# Antibody design against a polymerase nucleotidyl transferase domain-containing protein

The target is a polymerase nucleotidyl transferase domain-containing protein from Methanosarcinales, possibly one domain of it: MDKEEIIKIIRDEVSKEFGAERIKDVEYFGPCEGDDLDVIVYVEGINERNNDTMGVRMRLFDMFLEMDIDVLLRIARAKDDMCKEVVA

The starting antibody Fv, with heavy and light chains each numbered sequentially: VH: EVQLVQSGAEVKKPGASVKVSCKASGYTSTDYATHWVRQAPGQGLEWIGGILPRFDATKYRQKFQGRVTMTADTSTSTVYMELSSLRSEDTAVYYCARRPYPEGSSYYYRGISVWGQGTLVTVSS VL: DVQVTQSPSSLSASVGDRVTITCRSSQSLLVFDVFNLLSWYLHKPGKAPQLLIYEASNRASGVPDRFSGSGSGTDFTLTISSLQPEDFATYYCMQLYSLPLTFGQGTKVEIK

This is the structural model for those sequences.
Amino acid sequence: MDKEEIIKIIRDEVSKEFGAERIKDVEYFGPCEGDDLDVIVYVEGINERNNDTMGVRMRLFDMFLEMDIDVLLRIARAKDDMCKEVVA
Amino acid sequence: EVQLVQSGAEVKKPGASVKVSCKASGYTSTDYATHWVRQAPGQGLEWIGGILPRFDATKYRQKFQGRVTMTADTSTSTVYMELSSLRSEDTAVYYCARRPYPEGSSYYYRGISVWGQGTLVTVSS
Amino acid sequence: DVQVTQSPSSLSASVGDRVTITCRSSQSLLVFDVFNLLSWYLHKPGKAPQLLIYEASNRASGVPDRFSGSGSGTDFTLTISSLQPEDFATYYCMQLYSLPLTFGQGTKVEIK
């Protein structure tokens, strides 16, 4: 499974929980030590430690585990600077 | 709540194959894997492999690679495990297991808490 | 592969006793700094395994309060505060950190 497919799966699951319009950016790196891919999804108006956010992270962890793909995922709050840069 | 119902006990000769079914009833989703676990007499629990139907993904413990095949029929909510080239040490109770699905909740359940009743497979001459 | 090792392999106890079972993992099971991916199961002959504890310390639905789990990283404990007649069974820990999923060898709790 290539990086584009992995990112699509992540975006789809995050979109199911928060809505696609709230996804402001996706960054990815790797492969890195111990991981096939490291991914950060920036979502508007979330708290990284809320049950909803952590639930999505764990659901994706389990999906990738069962596909034997090591993905380190973070779902982060989108910053004002990022939004300002896009709008301005 | 989802329930898993497995096919009945089987008696096989060495070298044969067995195909065990695991049918889900109640609320189901293809987003979660079904795992297969066995226990041979006097032994502990042993993971065999799993299947994730949404992505047609399978993974098997190395010792079973080449002898086990897991498939899914999503139209009937049934998964299958077929074990070939049976040996006497394959005599065991075989279980399917999976995570429960939450009704109307975005929360993730992380426990593998839904188990079939088990299928005894006896391999003898 | 991640190995999990239980202690003791067996024990004898009476109804009302406090029972402690340990599970040690060959590597940390901590994910996202918060989730310890270790489960505890109860298994009786002729019945399916029953999930008792998930994520090291969370009781599964319908599991009595006498069952508790603790620990983090590599060292985990299942405690039965007051053993009941239905608790005589074999107990397994299982890690869900990586494939293959692996069980401890089991701890048989027998009536004294």

All structures and outcomes here are computed rather than measured, so every statement about binding is a prediction drawn from a modelled interface.

1. What happens on changing light Val31 to Ile in CDR-L1 and light Tyr97 to Asp in CDR-L3? The modelled interaction gets much weaker, and the starting design remains the reference, the best so far. Val31 rests against target Phe61, while Tyr97 grazes target Phe61 and Leu65. The variant cannot be placed reliably, so a poor match between Asp and this hydrophobic patch is only a possible cause.

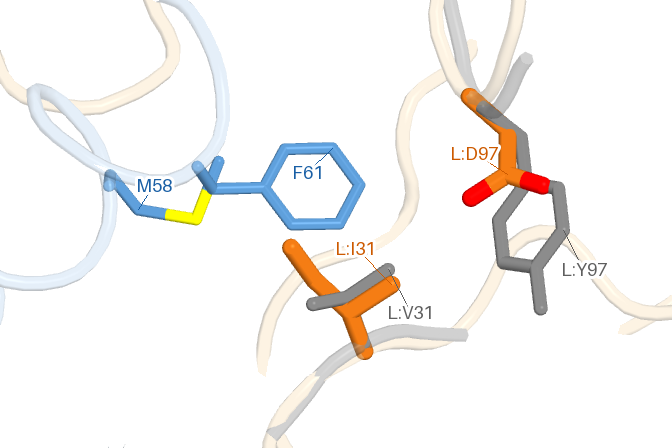
Light Tyr97 to Asp and Val31 to Ile are overlaid on the reference pose by target Met58 and Phe61, with old side chains gray, new ones orange and target residues blue. The close-ups each come from a single predicted structure, whose polar contacts are dashed; the discussion ignores those that don't recur across predictions.

2. How does the design fare with heavy Ala33 to Phe in CDR-H1, light Phe35 to Asp in CDR-L1 and light Tyr97 to Leu? These changes are predicted to diminish binding greatly, leaving no dependable pose. Ala33 fits against target Glu66 with a backbone hydrogen bond, and Phe35 covers target Met54 and Met58. Crowding at the first site or charge at the second could be responsible.

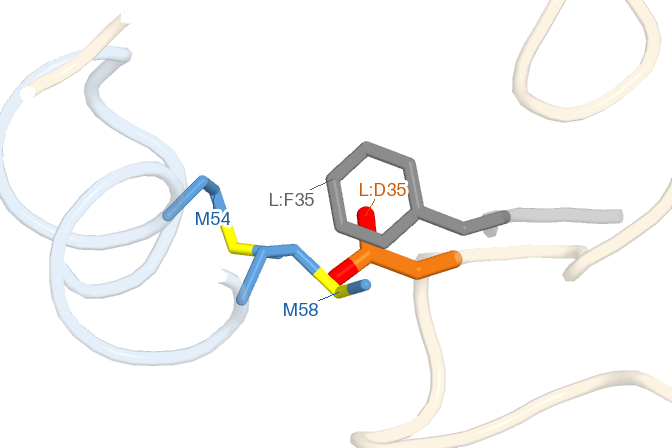
Light Phe35 to Asp appears with target Met54 and Met58.

3. What about heavy Arg54 to His in CDR-H2 with light Leu99 to Tyr in CDR-L3? The modelled interaction is far weaker, and its geometry is uncertain. In the reference, Arg54 forms a salt bridge with target Glu13, and Leu99 lies against target Leu65 and Glu66, where a ring may fit poorly.

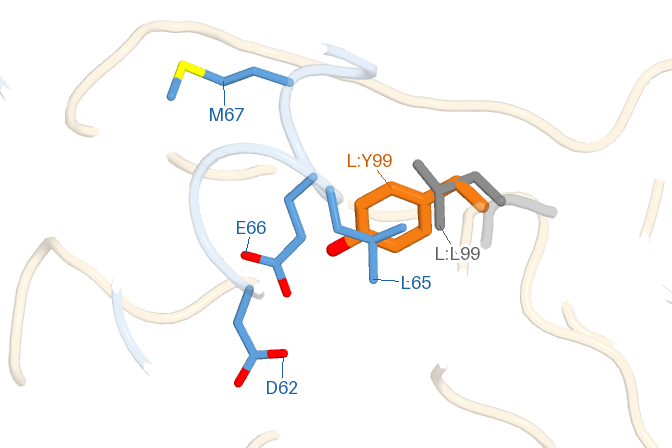
Light Leu99 to Tyr is overlaid on the reference pose near target Leu65 and Glu66.

4. What follows from heavy Phe55 to Tyr in CDR-H2 and heavy Pro102 to Tyr in CDR-H3? The pair is predicted to boost binding and enters the reference. Tyr55 keeps the ring's contacts with target Ile9 and Met67 and adds target Met63, while heavy Leu52 now reaches Met67. Position 102 makes no lasting contact before or after. Fuller hydrophobic packing may explain the gain, though neither change is tested alone.

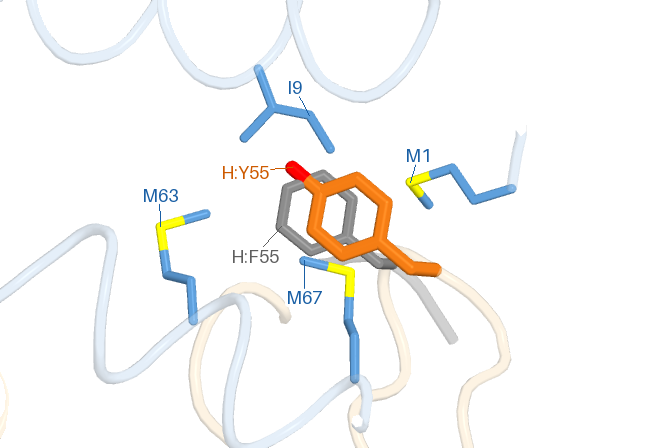
Heavy Phe55 to Tyr is shown among target Met1, Ile9, Met63 and Met67.

5. What do heavy Tyr108 to Ala in CDR-H3 and light Phe32 to Val in CDR-L1 do? They make the modelled interaction much weaker. Position 108 loses target Arg59, and position 32 keeps target Arg57 but loses Met58 and Phe61. Heavy Arg110 and light Val31 pick up target Met58, apparently without making up for the missing rings.

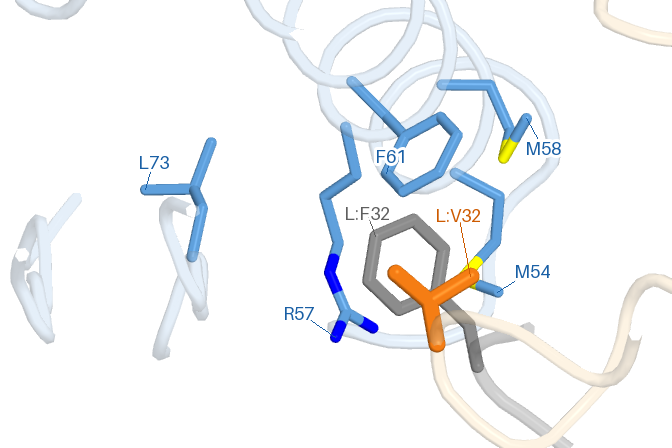
Light Phe32 to Val appears beside target Arg57, Met58 and Phe61.

6. How do heavy Ala57 to Ser in CDR-H2 and light Phe35 to Arg compare with the reference? The modelled interaction gets stronger, and both carry forward. Position 57 touches target Met67 either way. Arg35 gives up target Met54 but retains Met58 and forms a salt bridge with Asp62. Heavy Asp31 and Tyr32 gain packing against target Met63. Together these gains seem to outweigh losses that include heavy Lys59's bridge to target Asp68.

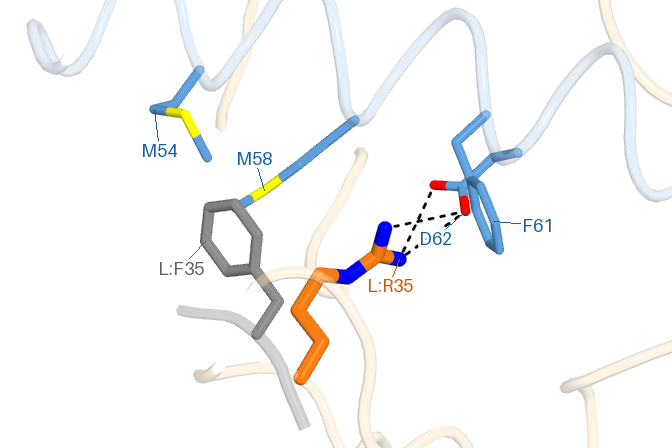
Light Phe35 to Arg is drawn with target Met54, Met58, Phe61 and Asp62.

7. Within CDR-H3, what is the effect of heavy Arg99 to Tyr and Tyr109 to Glu? Predicted binding diminishes sharply, and no trustworthy complex emerges. Arg99 lies against target Asp62 and pairs with target Glu66, while Tyr109 touches target Met58. Removing a positive charge and adding a negative one probably suits this acidic stretch badly.

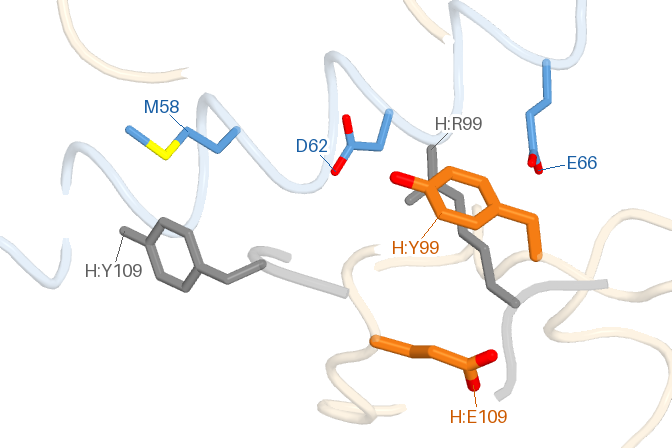
Heavy Arg99 to Tyr and Tyr109 to Glu are overlaid on the reference pose by target Met58, Asp62 and Glu66.

8. What comes of heavy Arg54 to Lys, light Leu37 to Met in CDR-L1 and light Ser98 to Arg in CDR-L3? This round is predicted to boost binding and becomes the reference. Lys54 makes no steady contact, possibly relieving repulsion between Arg54 and target Lys16. Met37 keeps target Phe61 and adds Met58. Whereas Ser98 only brushes target Leu65, Arg98 forms a salt bridge with target Asp70 and hydrogen-bonds to the backbone of target Gly34. Any of these may offset light Arg35's lost bridge to target Asp62.

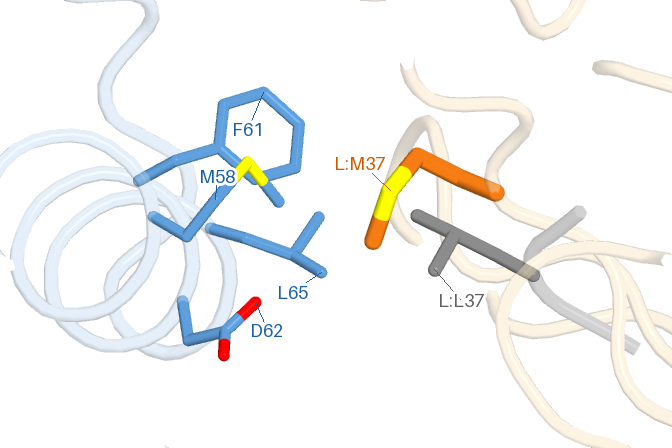
Light Leu37 to Met appears with target Met58, Phe61, Asp62 and Leu65.

9. Where do heavy Tyr55 to Trp and light Leu99 to Phe lead? The modelled interaction gets much weaker. Trp55 still meets target Met1, Ile9 and Met67, and Phe99 keeps target Leu65 and Asp68 while adding Glu66. The contacts do not explain the drop.

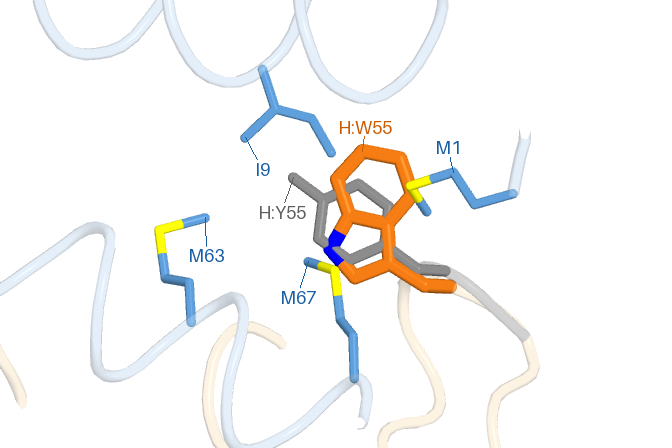
Heavy Tyr55 to Trp is shown among target Met1, Ile9, Met63 and Met67.

10. What results from heavy Pro53 to Thr in CDR-H2 and heavy Tyr101 to Ile in CDR-H3? Predicted binding is about the same, so the reference stands. Neither position consistently touches the target before or after, which probably explains the tolerance.

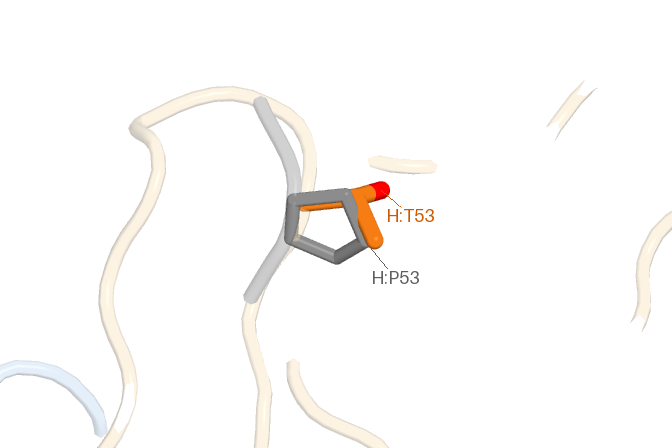
Heavy Pro53 to Thr is shown with no target residue near enough to draw.

11. And if heavy Tyr101 to Ile comes with light Arg35 to Ile? The modelled interaction is essentially unchanged, and neither is kept. Position 101 stays out of contact, while Ile35 holds target Met58 and releases Met54, suggesting that the latter contact is dispensable here.

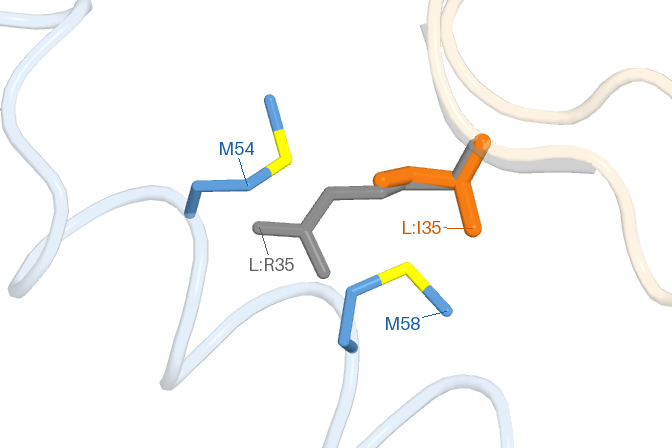
Light Arg35 to Ile appears beside target Met54 and Met58.

12. How about heavy Leu52 to Asn in CDR-H2, heavy Tyr108 to Glu and light Leu99 to Phe? The combination is predicted to diminish binding severely, with no credible placement on the target. In the reference, Leu52 touches target Met67, Tyr108 target Gly55, and Leu99 target Leu65 and Asp68. The polar replacements may spoil packing, but Phe99 also features in round 9's decline.

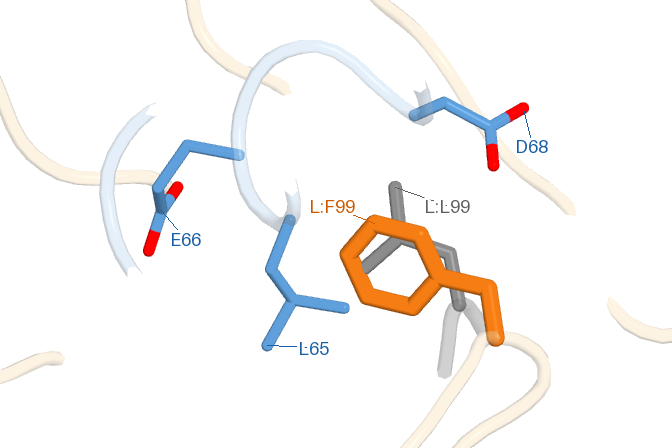
Light Leu99 to Phe is drawn with target Leu65, Glu66 and Asp68.

13. In CDR-L1, what do light Val34 to Asp and Arg35 to Val bring? Predicted binding holds roughly level, and the reference stays. Asp34 trades a faint touch on target Met54 for a salt bridge with target Arg49, and Val35 retains only target Met58. Heavy Tyr32 loses contacts with target Arg59, Asp62 and Met63, so gains and losses may cancel.

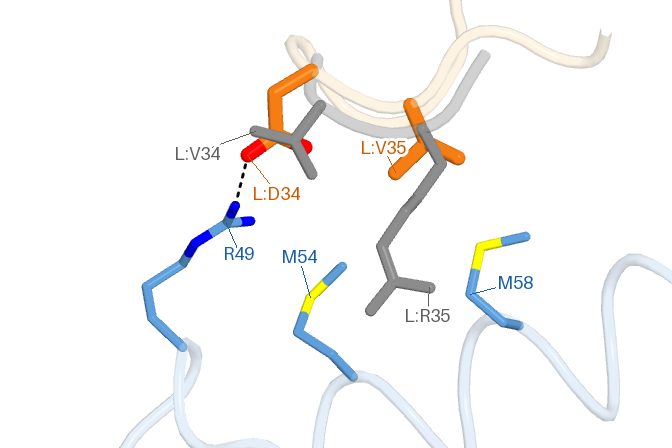
Light Arg35 to Val and Val34 to Asp appear with target Arg49, Met54 and Met58.

14. What happens with light Phe32 to Tyr and light Arg98 back to Ser? The modelled interaction stays about as strong, and neither is adopted. Tyr32 preserves most of the ring's packing, losing target Phe61 but gaining target Leu73 and a hydrogen bond to its backbone. Ser98 gives up target Gly34 and Asp70. Either the changes balance or both matter little.

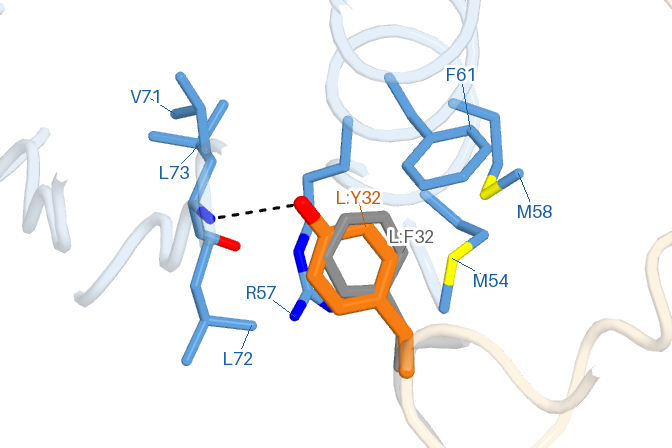
Light Phe32 to Tyr is shown with target Met54, Arg57, Met58, Phe61, Leu72 and Leu73.

15. How do heavy Ala33 to Tyr and heavy Tyr109 to Asp fare? The modelled interaction gets weaker. Tyr33 still contacts target Glu66 and hydrogen-bonds to its backbone, but position 109 loses its slight touch on target Arg59 and Asp62. Heavy Tyr32 also loses target Arg59, Asp62 and Met63, although round 13 tolerates that. Bulk at 33 or an acid near target Asp62 may be the cause.

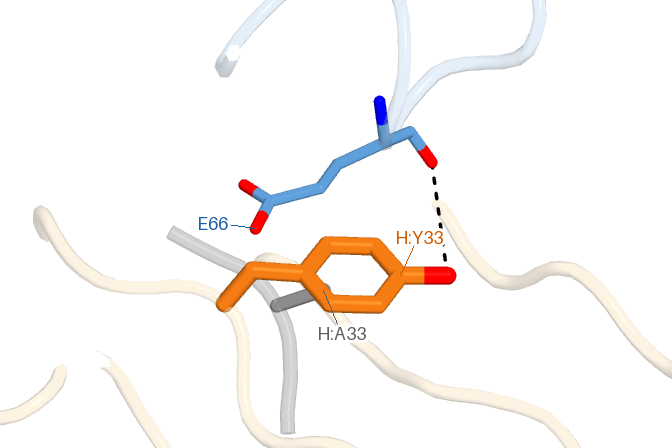
Heavy Ala33 to Tyr appears beside target Glu66.

The best design is the reference from round 8, predicted to bind much more strongly than the start. It carries heavy Lys54, Tyr55, Ser57 and Tyr102, with light Arg35, Met37 and Arg98: VH: EVQLVQSGAEVKKPGASVKVSCKASGYTSTDYATHWVRQAPGQGLEWIGGILPKYDSTKYRQKFQGRVTMTADTSTSTVYMELSSLRSEDTAVYYCARRPYYEGSSYYYRGISVWGQGTLVTVSS VL: DVQVTQSPSSLSASVGDRVTITCRSSQSLLVFDVRNMLSWYLHKPGKAPQLLIYEASNRASGVPDRFSGSGSGTDFTLTISSLQPEDFATYYCMQLYRLPLTFGQGTKVEIK

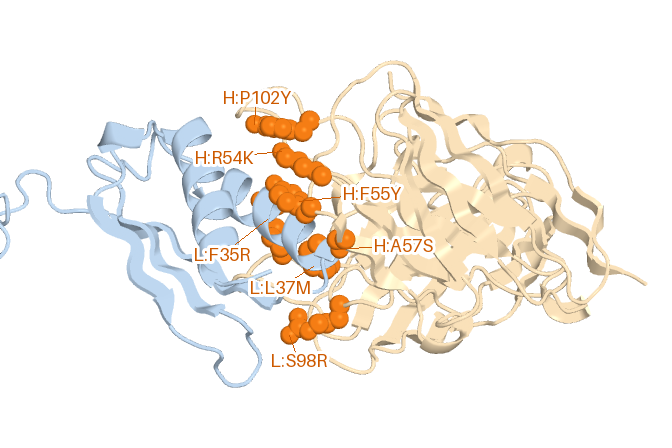
The final complex shows the target in pale blue and the binder in pale orange, with side chains that differ from the start as orange spheres.

For this target, the predictions favor hydrophobic packing on either side of a polar core. At target Asp62 and Glu66, they favor positively charged heavy Arg99, hydrogen-bonding heavy His35 and small heavy Ala33. Around target Met58 and Phe61, they favor an aromatic ring at light 32, supported by nonpolar light Val31 and Met37. Heavy Leu52 and Tyr55 cover target Met67, and light Leu99 covers target Leu65. Light 35 accepts Arg, Ile or Val, all reaching target Met58, while light Arg98's salt bridge may be optional.

The predictions argue against rings at light 99 or heavy 33, Trp at heavy 55, stripping the rings from light 32 and heavy 108, and acids at light 35 or 97 or heavy 108 or 109. Each warning is tentative, because every round combines changes.